Q: The target is a Sordariomycetes protein containing an Activator of Hsp90 ATPase homologue 1/2-like C-terminal domain: MNLDQQLTAVSRTVERTTLESGDEGRIITISQTFDIDAPTLWETCTKPDKIKQFFSPVSGNLSVNGRFQVENNASGIIEKCVPPSNFRMSWEFGGSTSWVEVCIRKVSETQSRLELSHTAPVDKHWEEYGAGAGGVGWEMSFAGLAYHLKGVKVRPEWFGQDETKTYLAKCSEAWGGAAVLGGEDPEVVKERVERTTGFYVPG

The starting binder is a nanobody, numbered sequentially along its chain: QVQLVESGGGLVQPGRSLRLSCAASGYDLGNGRVAWYRQAPGKQRELVASILGLRYTTYADSVKGRFTISRDNGKNTVYLQMNSLKPEDTAVYYCNVGNKKYWGQGTQVTVSS

Here is the predicted structure of the unmutated complex.
């Protein structure tokens, strides 16, 4: 898989929002069209046996109002599930709660589009790292899915390669660009991008 | 204030195992990169292992197959399982995040008969 093509295949937006609590929040949205029909993409993204092949093992109760656990990572409640197109869940990680919504739509008989929106409070973590902290993490998940759909095993050594390090740094910059287009101060975003790159990629 | 605390070092005989832990406070490890480095007396600090997310790992050639890095984000902690230890593994082991910005105080590992 060509990582430059992967970088350009992803669409990224950052939007302001007000959380149900009344607190200020942000929505980051990552989307990509894959060469797979929509029903198959839905199964790939919702069946634990399939999710573990490109993302992580998932356990718990995956029905509406059930509690899921991503192994050694986030947990939460499945808040809404509308097969075969949409699900939403809380995302409880590091003592904080955010929300993830996944939408799948048909593009053609052989292509479908995956859209993931992650809504989070503007807290200390956001102020330090901005959109890229979550965004680069989701980029790795989308790249993993792209490898999986091409029959390529996700290799543990993937990010240690120079091409991958460059790709992740460019992802961090791309989320900075999306944040600026979404109304964030370019000077603040520049510092956040640098910190996010340091968070994911050695120097 | 960012604080990284390594633990689990000690004196062991060759062929034995140790498990190192790095607990972070004031820094959310998240899915970011975390690394273990080591420094033997008179040598430069060298990368031993790193992990990005849950599954992407790198290892120095000298430890491949013997050491395993892992993380538990629920505990904001990273681990280094060190099996089949050799005298050459003797060093102070350091946890690092933020692209060499934040370091722990280190934990001594000594492998000797």
């Amino acid at each position: 898989m060509n990582l430059d093509q992967q970088l350009t295949a992803v669409s990224r937006t950052v939007e302001r929002t007000t959380l149900e609590s009344g607190d200020e929040g942000r929505i980051i949205t990552i989307s990509q069209t894959f060469d797979i029909d929509a029903p198959t993409l839905w199964e790939t993204c919702t069946k634990p046996d399939k999710i573990k092949q490109f993302f992580s093992p998932v356990s718990g109760n995956l029905s509406v109002n059930g509690r899921f656990q991503v192994e050694n990572n986030a947990s939460g409640i499945i808040e809404k599930c509308v097969p075969p197109s949409n699900f939403r869940m809380s995302w409880e990680f590091g003592g904080s709660t955010s929300w993830v919504e996944v939408c799948i739509r048909k593009v053609s008989e052989t292509q479908s589009r995956l859209e993931l929106s992650h809504t989070a409070p503007v807290d200390k973590h956001w102020e330090e790292y901005g959109a890229g902290a979550g965004g680069v993490g989701w980029e790795m998940s989308f790249a993993g899915l792209a490898y999986h759909l091409k029959g390529v095993k996700v290799r543990p050594e993937w990010f240690g390669q120079d091409e991958t390090k460059t790709y992740l740094a460019k992802c961090s910059e791309a989320w900075g660009g999306a944040a600026v287009l979404g109304g964030e101060d370019p000077e603040v975003v520049k510092e956040r991008v640098e910190r996010t790159t340091g968070f994911y990629v050695p120097g | 204030q960012v604080q990284l605390v390594e633990s689990g070092g000690g004196l062991v005989q060759p062929g034995r195992s140790l498990r190192l832990s790095c607990a972070a406070s004031g820094y959310d490890l998240g899915n970011g990169r975390v690394a273990w480095y080591r420094q033997a007396p008179g040598k430069q600090r060298e990368l031993v292992a790193s992990i990005l997310g849950l599954r992407y790992t790198t290892y120095a050639d000298s430890v491949k197959g013997r050491f395993t890095i892992s993380r538990d984000n629920g505990k904001n902690t990273v681990y280094l399982q060190m099996n089949s230890l050799k005298p050459e593994d003797t060093a102070v082991y350091y946890c690092n995040v933020g692209n060499k910005k934040y370091w722990g105080q280190g934990t001594q590992v000594t492998v000797s008969s």

How does it sit?

A: Its CDR1 and CDR3 loops meet the target around F199, while CDR2 covers a hydrophobic patch of target M140, F159 and Y200. Binder N31, L54 and framework N73 lie by target N72 and N73. All structures and binding effects here are a prediction model's presumably sensible estimates, not measurements.

Q: What does G to H at position 98, in CDR3, do?

A: Predicted affinity rises, and this mutant becomes the current lead. Glycine only grazes target G198, whereas histidine rests against R195, G198 and F199, probably filling unused space.

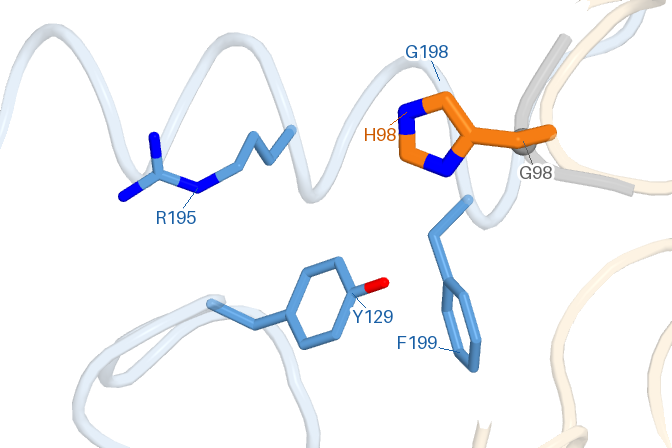
G to H at position 98, with the old residue gray, the new orange, and target Y129, R195, G198 and F199 blue. These views use one predicted model apiece and draw its polar contacts as dashes; the text goes by what most predictions agree on, which may be fewer bonds.

Q: What about D to I at position 28 with R to W at position 33, in CDR1?

A: Computed binding goes up, and both are kept. Position 28 still touches target H125. Tryptophan retains the backbone hydrogen bond to target F199 and contact with P202, and adds F159, while binder T58 gains target E157. An aromatic ring plausibly suits this nonpolar surface, but either substitution could be responsible.

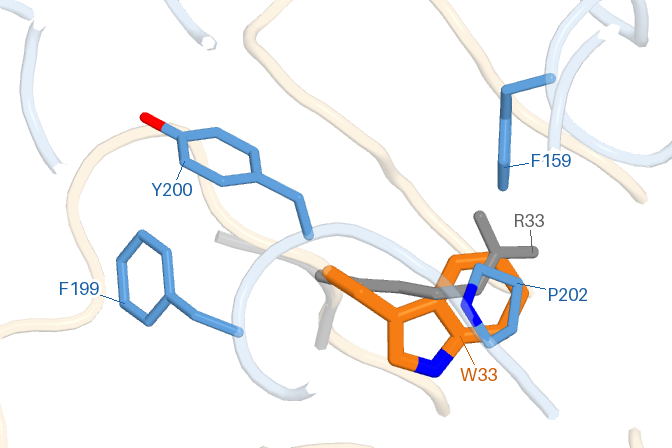
R to W at position 33, with target F159, F199, Y200 and P202.

Q: And N to I at position 31, in CDR1?

A: This is a poorer predicted binder, so N31 stays. Isoleucine trades a hydrogen bond to target N73 for contact with Y200, and binder I28 loses target H125. Branching close to the backbone may shift the loop.

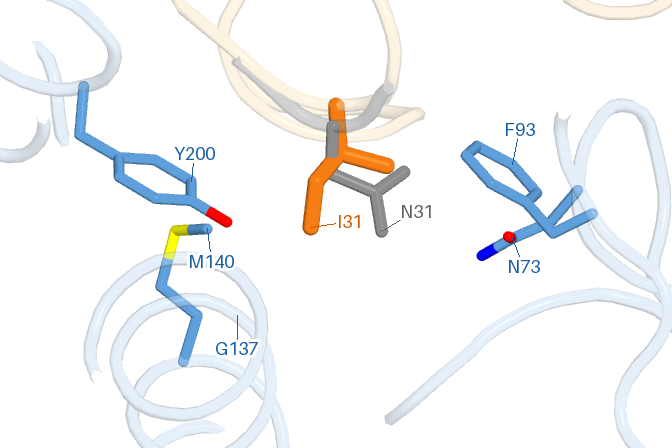
N to I at position 31, with target N73, M140 and Y200.

Q: How does I to P at position 51, in CDR2, fare?

A: Predicted affinity falls sharply, and the current lead stands. Isoleucine hardly reaches target F159, yet the mutant cannot be placed reliably. Proline may distort the backbone supporting CDR2.

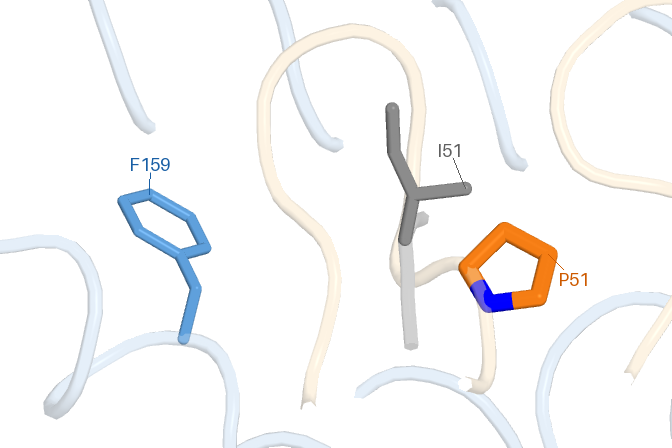
I to P at position 51, with target F159.

Q: What of R to L at position 55, in CDR2, with H to G at position 98?

A: The mutant is predicted to bind far more weakly and is dropped. Arginine's hydrogen bond to the backbone of target F54 disappears, and leucine merely brushes F55 and P156. Glycine gives up histidine's fit against target Y129, R195, G198 and F199. Undoing that earlier gain probably explains at least part of the loss.

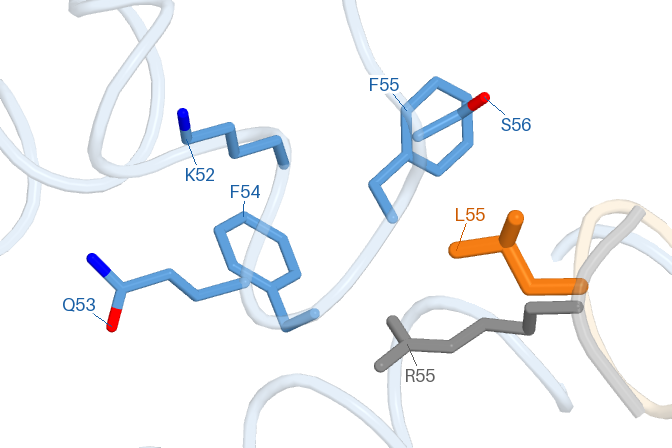
R to L at position 55, with target K52, F54 and F55.

Q: And T to S at position 57, in CDR2?

A: Computed binding is essentially unchanged, and threonine stays. Both residues hydrogen-bond to target P156 backbone to backbone, so threonine's extra methyl seems unimportant.

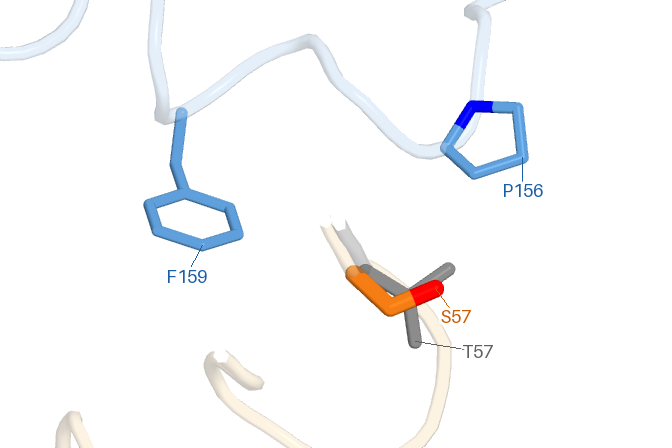
T to S at position 57, with target P156 and F159.

Q: What follows from N to H at position 31 with Y to H at position 56, in CDR2?

A: Predicted affinity falls, so neither is kept. Binder H31 still hydrogen-bonds to target N73. Tyrosine spans target P156, W158 and F159, but the smaller histidine reaches only F159, and binder T57 and T58 lose target P156 and E157. That suggests position 56 is the cause, though it is not changed alone.

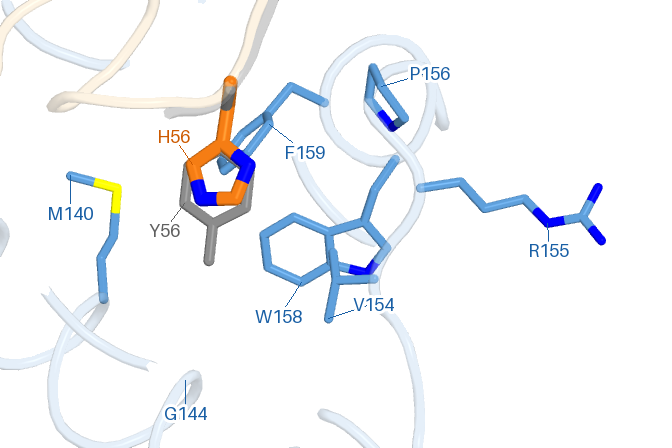
Y to H at position 56, with target P156, W158 and F159.

Q: How about L to D at position 52 with T to Y at position 58, both in CDR2?

A: Computed binding goes down steeply, and the pair is discarded. In the current lead, leucine nestles against target M140, F159 and Y200, and threonine meets E157 and F159. The mutant has no dependable placement. Burying a charge could be costly, as could tyrosine's bulk.

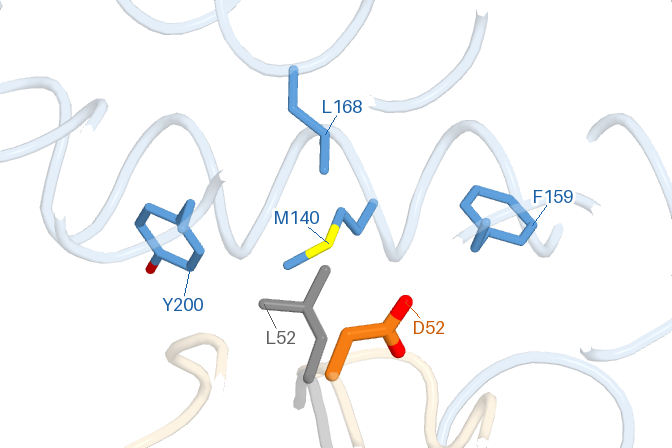
L to D at position 52, with target M140, F159 and Y200.

Q: And L to V at position 29, in CDR1, with N to L at position 99, in CDR3?

A: This is a much poorer predicted binder, and the current lead remains. Position 29 skims target F199 either way. Binder L99 touches target G198, losing asparagine's contact with P202 and hydrogen bond to the G203 backbone. CDR2 also loses contacts with target P156 and E157. Asparagine may anchor the pose, although valine could disturb CDR1 from within.

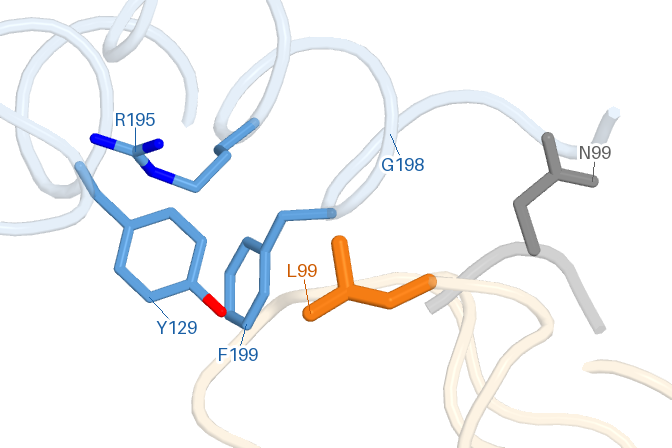
N to L at position 99, with the old binder overlaid on the new pose beside target R195, G198 and F199.

Q: What about Y to R at position 27 with W to M at position 33, in CDR1?

A: Predicted affinity falls a long way, and neither is adopted. Position 27 leaves target F199 for G94, H125 and a salt bridge with D123. Methionine keeps the backbone bond to target F199 but loses F159, and binder I28 loses target H125. The new charge pair apparently cannot replace the aromatic contacts.

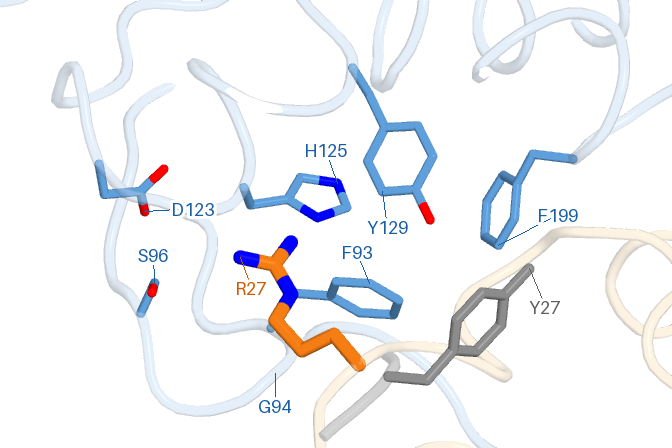
Y to R at position 27, with target G94, D123, H125 and F199.

Q: What does L to G at position 52 do?

A: The mutant is predicted to bind much more weakly, so leucine stays. Glycine leaves target M140 and Y200 and scarcely meets F159, while binder L54 slips from target N73. This hydrophobic patch appears to need filling.

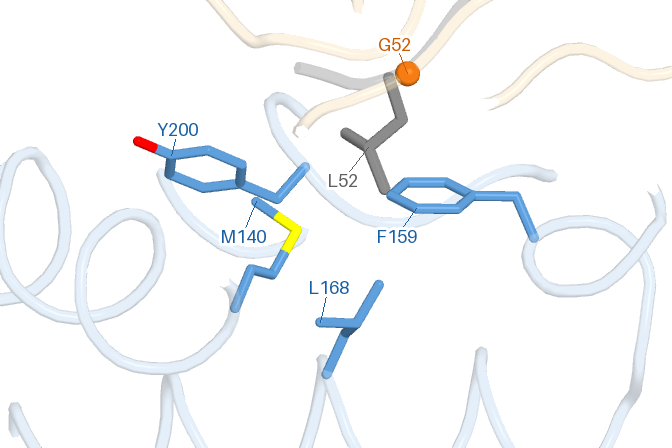
L to G at position 52, with target M140, F159 and Y200.

Q: And I to L at position 28 with S to N at position 50, in CDR2?

A: Computed binding goes down, and both are set aside. Leucine adds target F93 to H125, and asparagine meets target F159 more fully than serine does. These added contacts do not explain the decline.

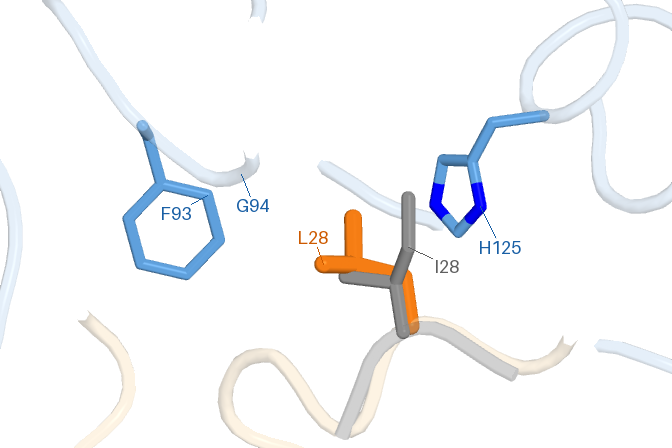
I to L at position 28, with target F93, G94 and H125.

Q: How does L to M at position 54 with T to I at position 58, in CDR2, fare?

A: It is a better predicted binder and becomes the current lead. The partners are unchanged: target N72 and N73 for position 54, and target E157 and F159 for position 58. Flexible methionine may fit better, or nonpolar isoleucine may suit F159, but their effects cannot be separated.

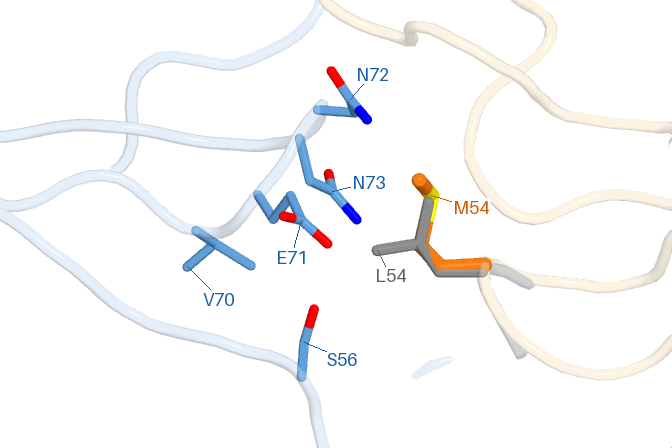
L to M at position 54, with target E71, N72 and N73.

Q: What about N to L at position 31?

A: Predicted affinity holds about level, and asparagine stays. Leucine loses the hydrogen bond but lightly touches target N73, G137, M140, F199 and Y200, while the binder's own N73 gains a hydrogen bond to target N73. The original bond thus seems replaceable, suggesting that isoleucine's trouble here is its shape.

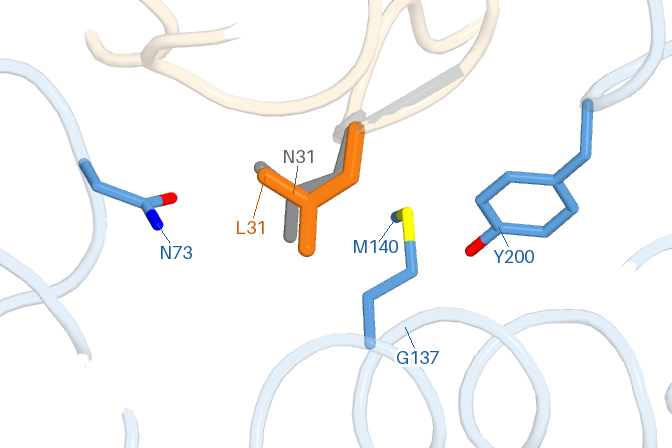
N to L at position 31, with target N73, G137, M140 and Y200.

Q: And I to T at position 28 with M to F at position 54?

A: This mutant is predicted to bind more weakly and is not kept. Threonine still meets target H125, and phenylalanine still meets N72 and N73, so the contacts offer no explanation.

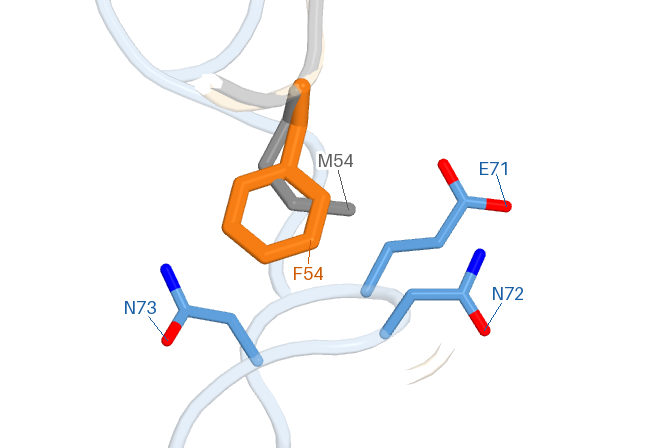
M to F at position 54, with target E71, N72 and N73.

Q: Which design is best overall?

A: The best is this one: QVQLVESGGGLVQPGRSLRLSCAASGYILGNGWVAWYRQAPGKQRELVASILGMRYTIYADSVKGRFTISRDNGKNTVYLQMNSLKPEDTAVYYCNVHNKKYWGQGTQVTVSS

It carries I28, W33, M54, I58 and H98, has a confidently modelled interface, and is predicted to bind far more tightly than the start.

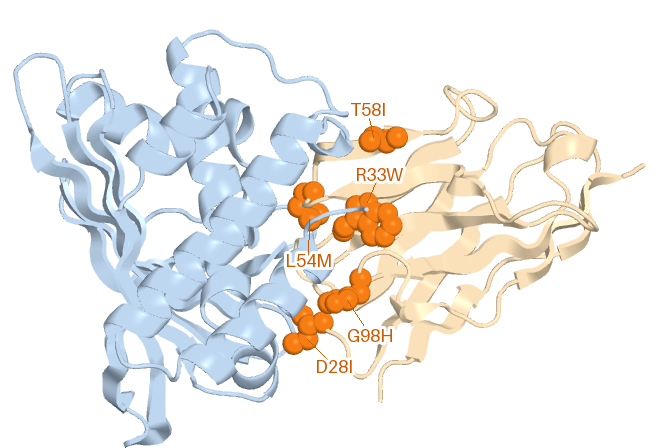
The final complex, with the target pale blue, the binder pale orange and side chains that differ from the start as orange spheres.

Q: What does this target want from a binder?

A: The predictions favor nonpolar and aromatic cover around target F159 and F199. The clearest evidence supports leucine at binder position 52 and histidine at 98. Paired substitutions suggest large aromatics at 27, 33 and 56, isoleucine at 28 and 58, methionine at 54, and side chains at 55 and 99 that hydrogen-bond to the target's backbone. Position 57 tolerates serine, and 31 accepts leucine better than isoleucine. The predictions argue against proline at 51, glycine at 52 or 98, and probably charges in place of the nonpolar contacts at 27 and 52.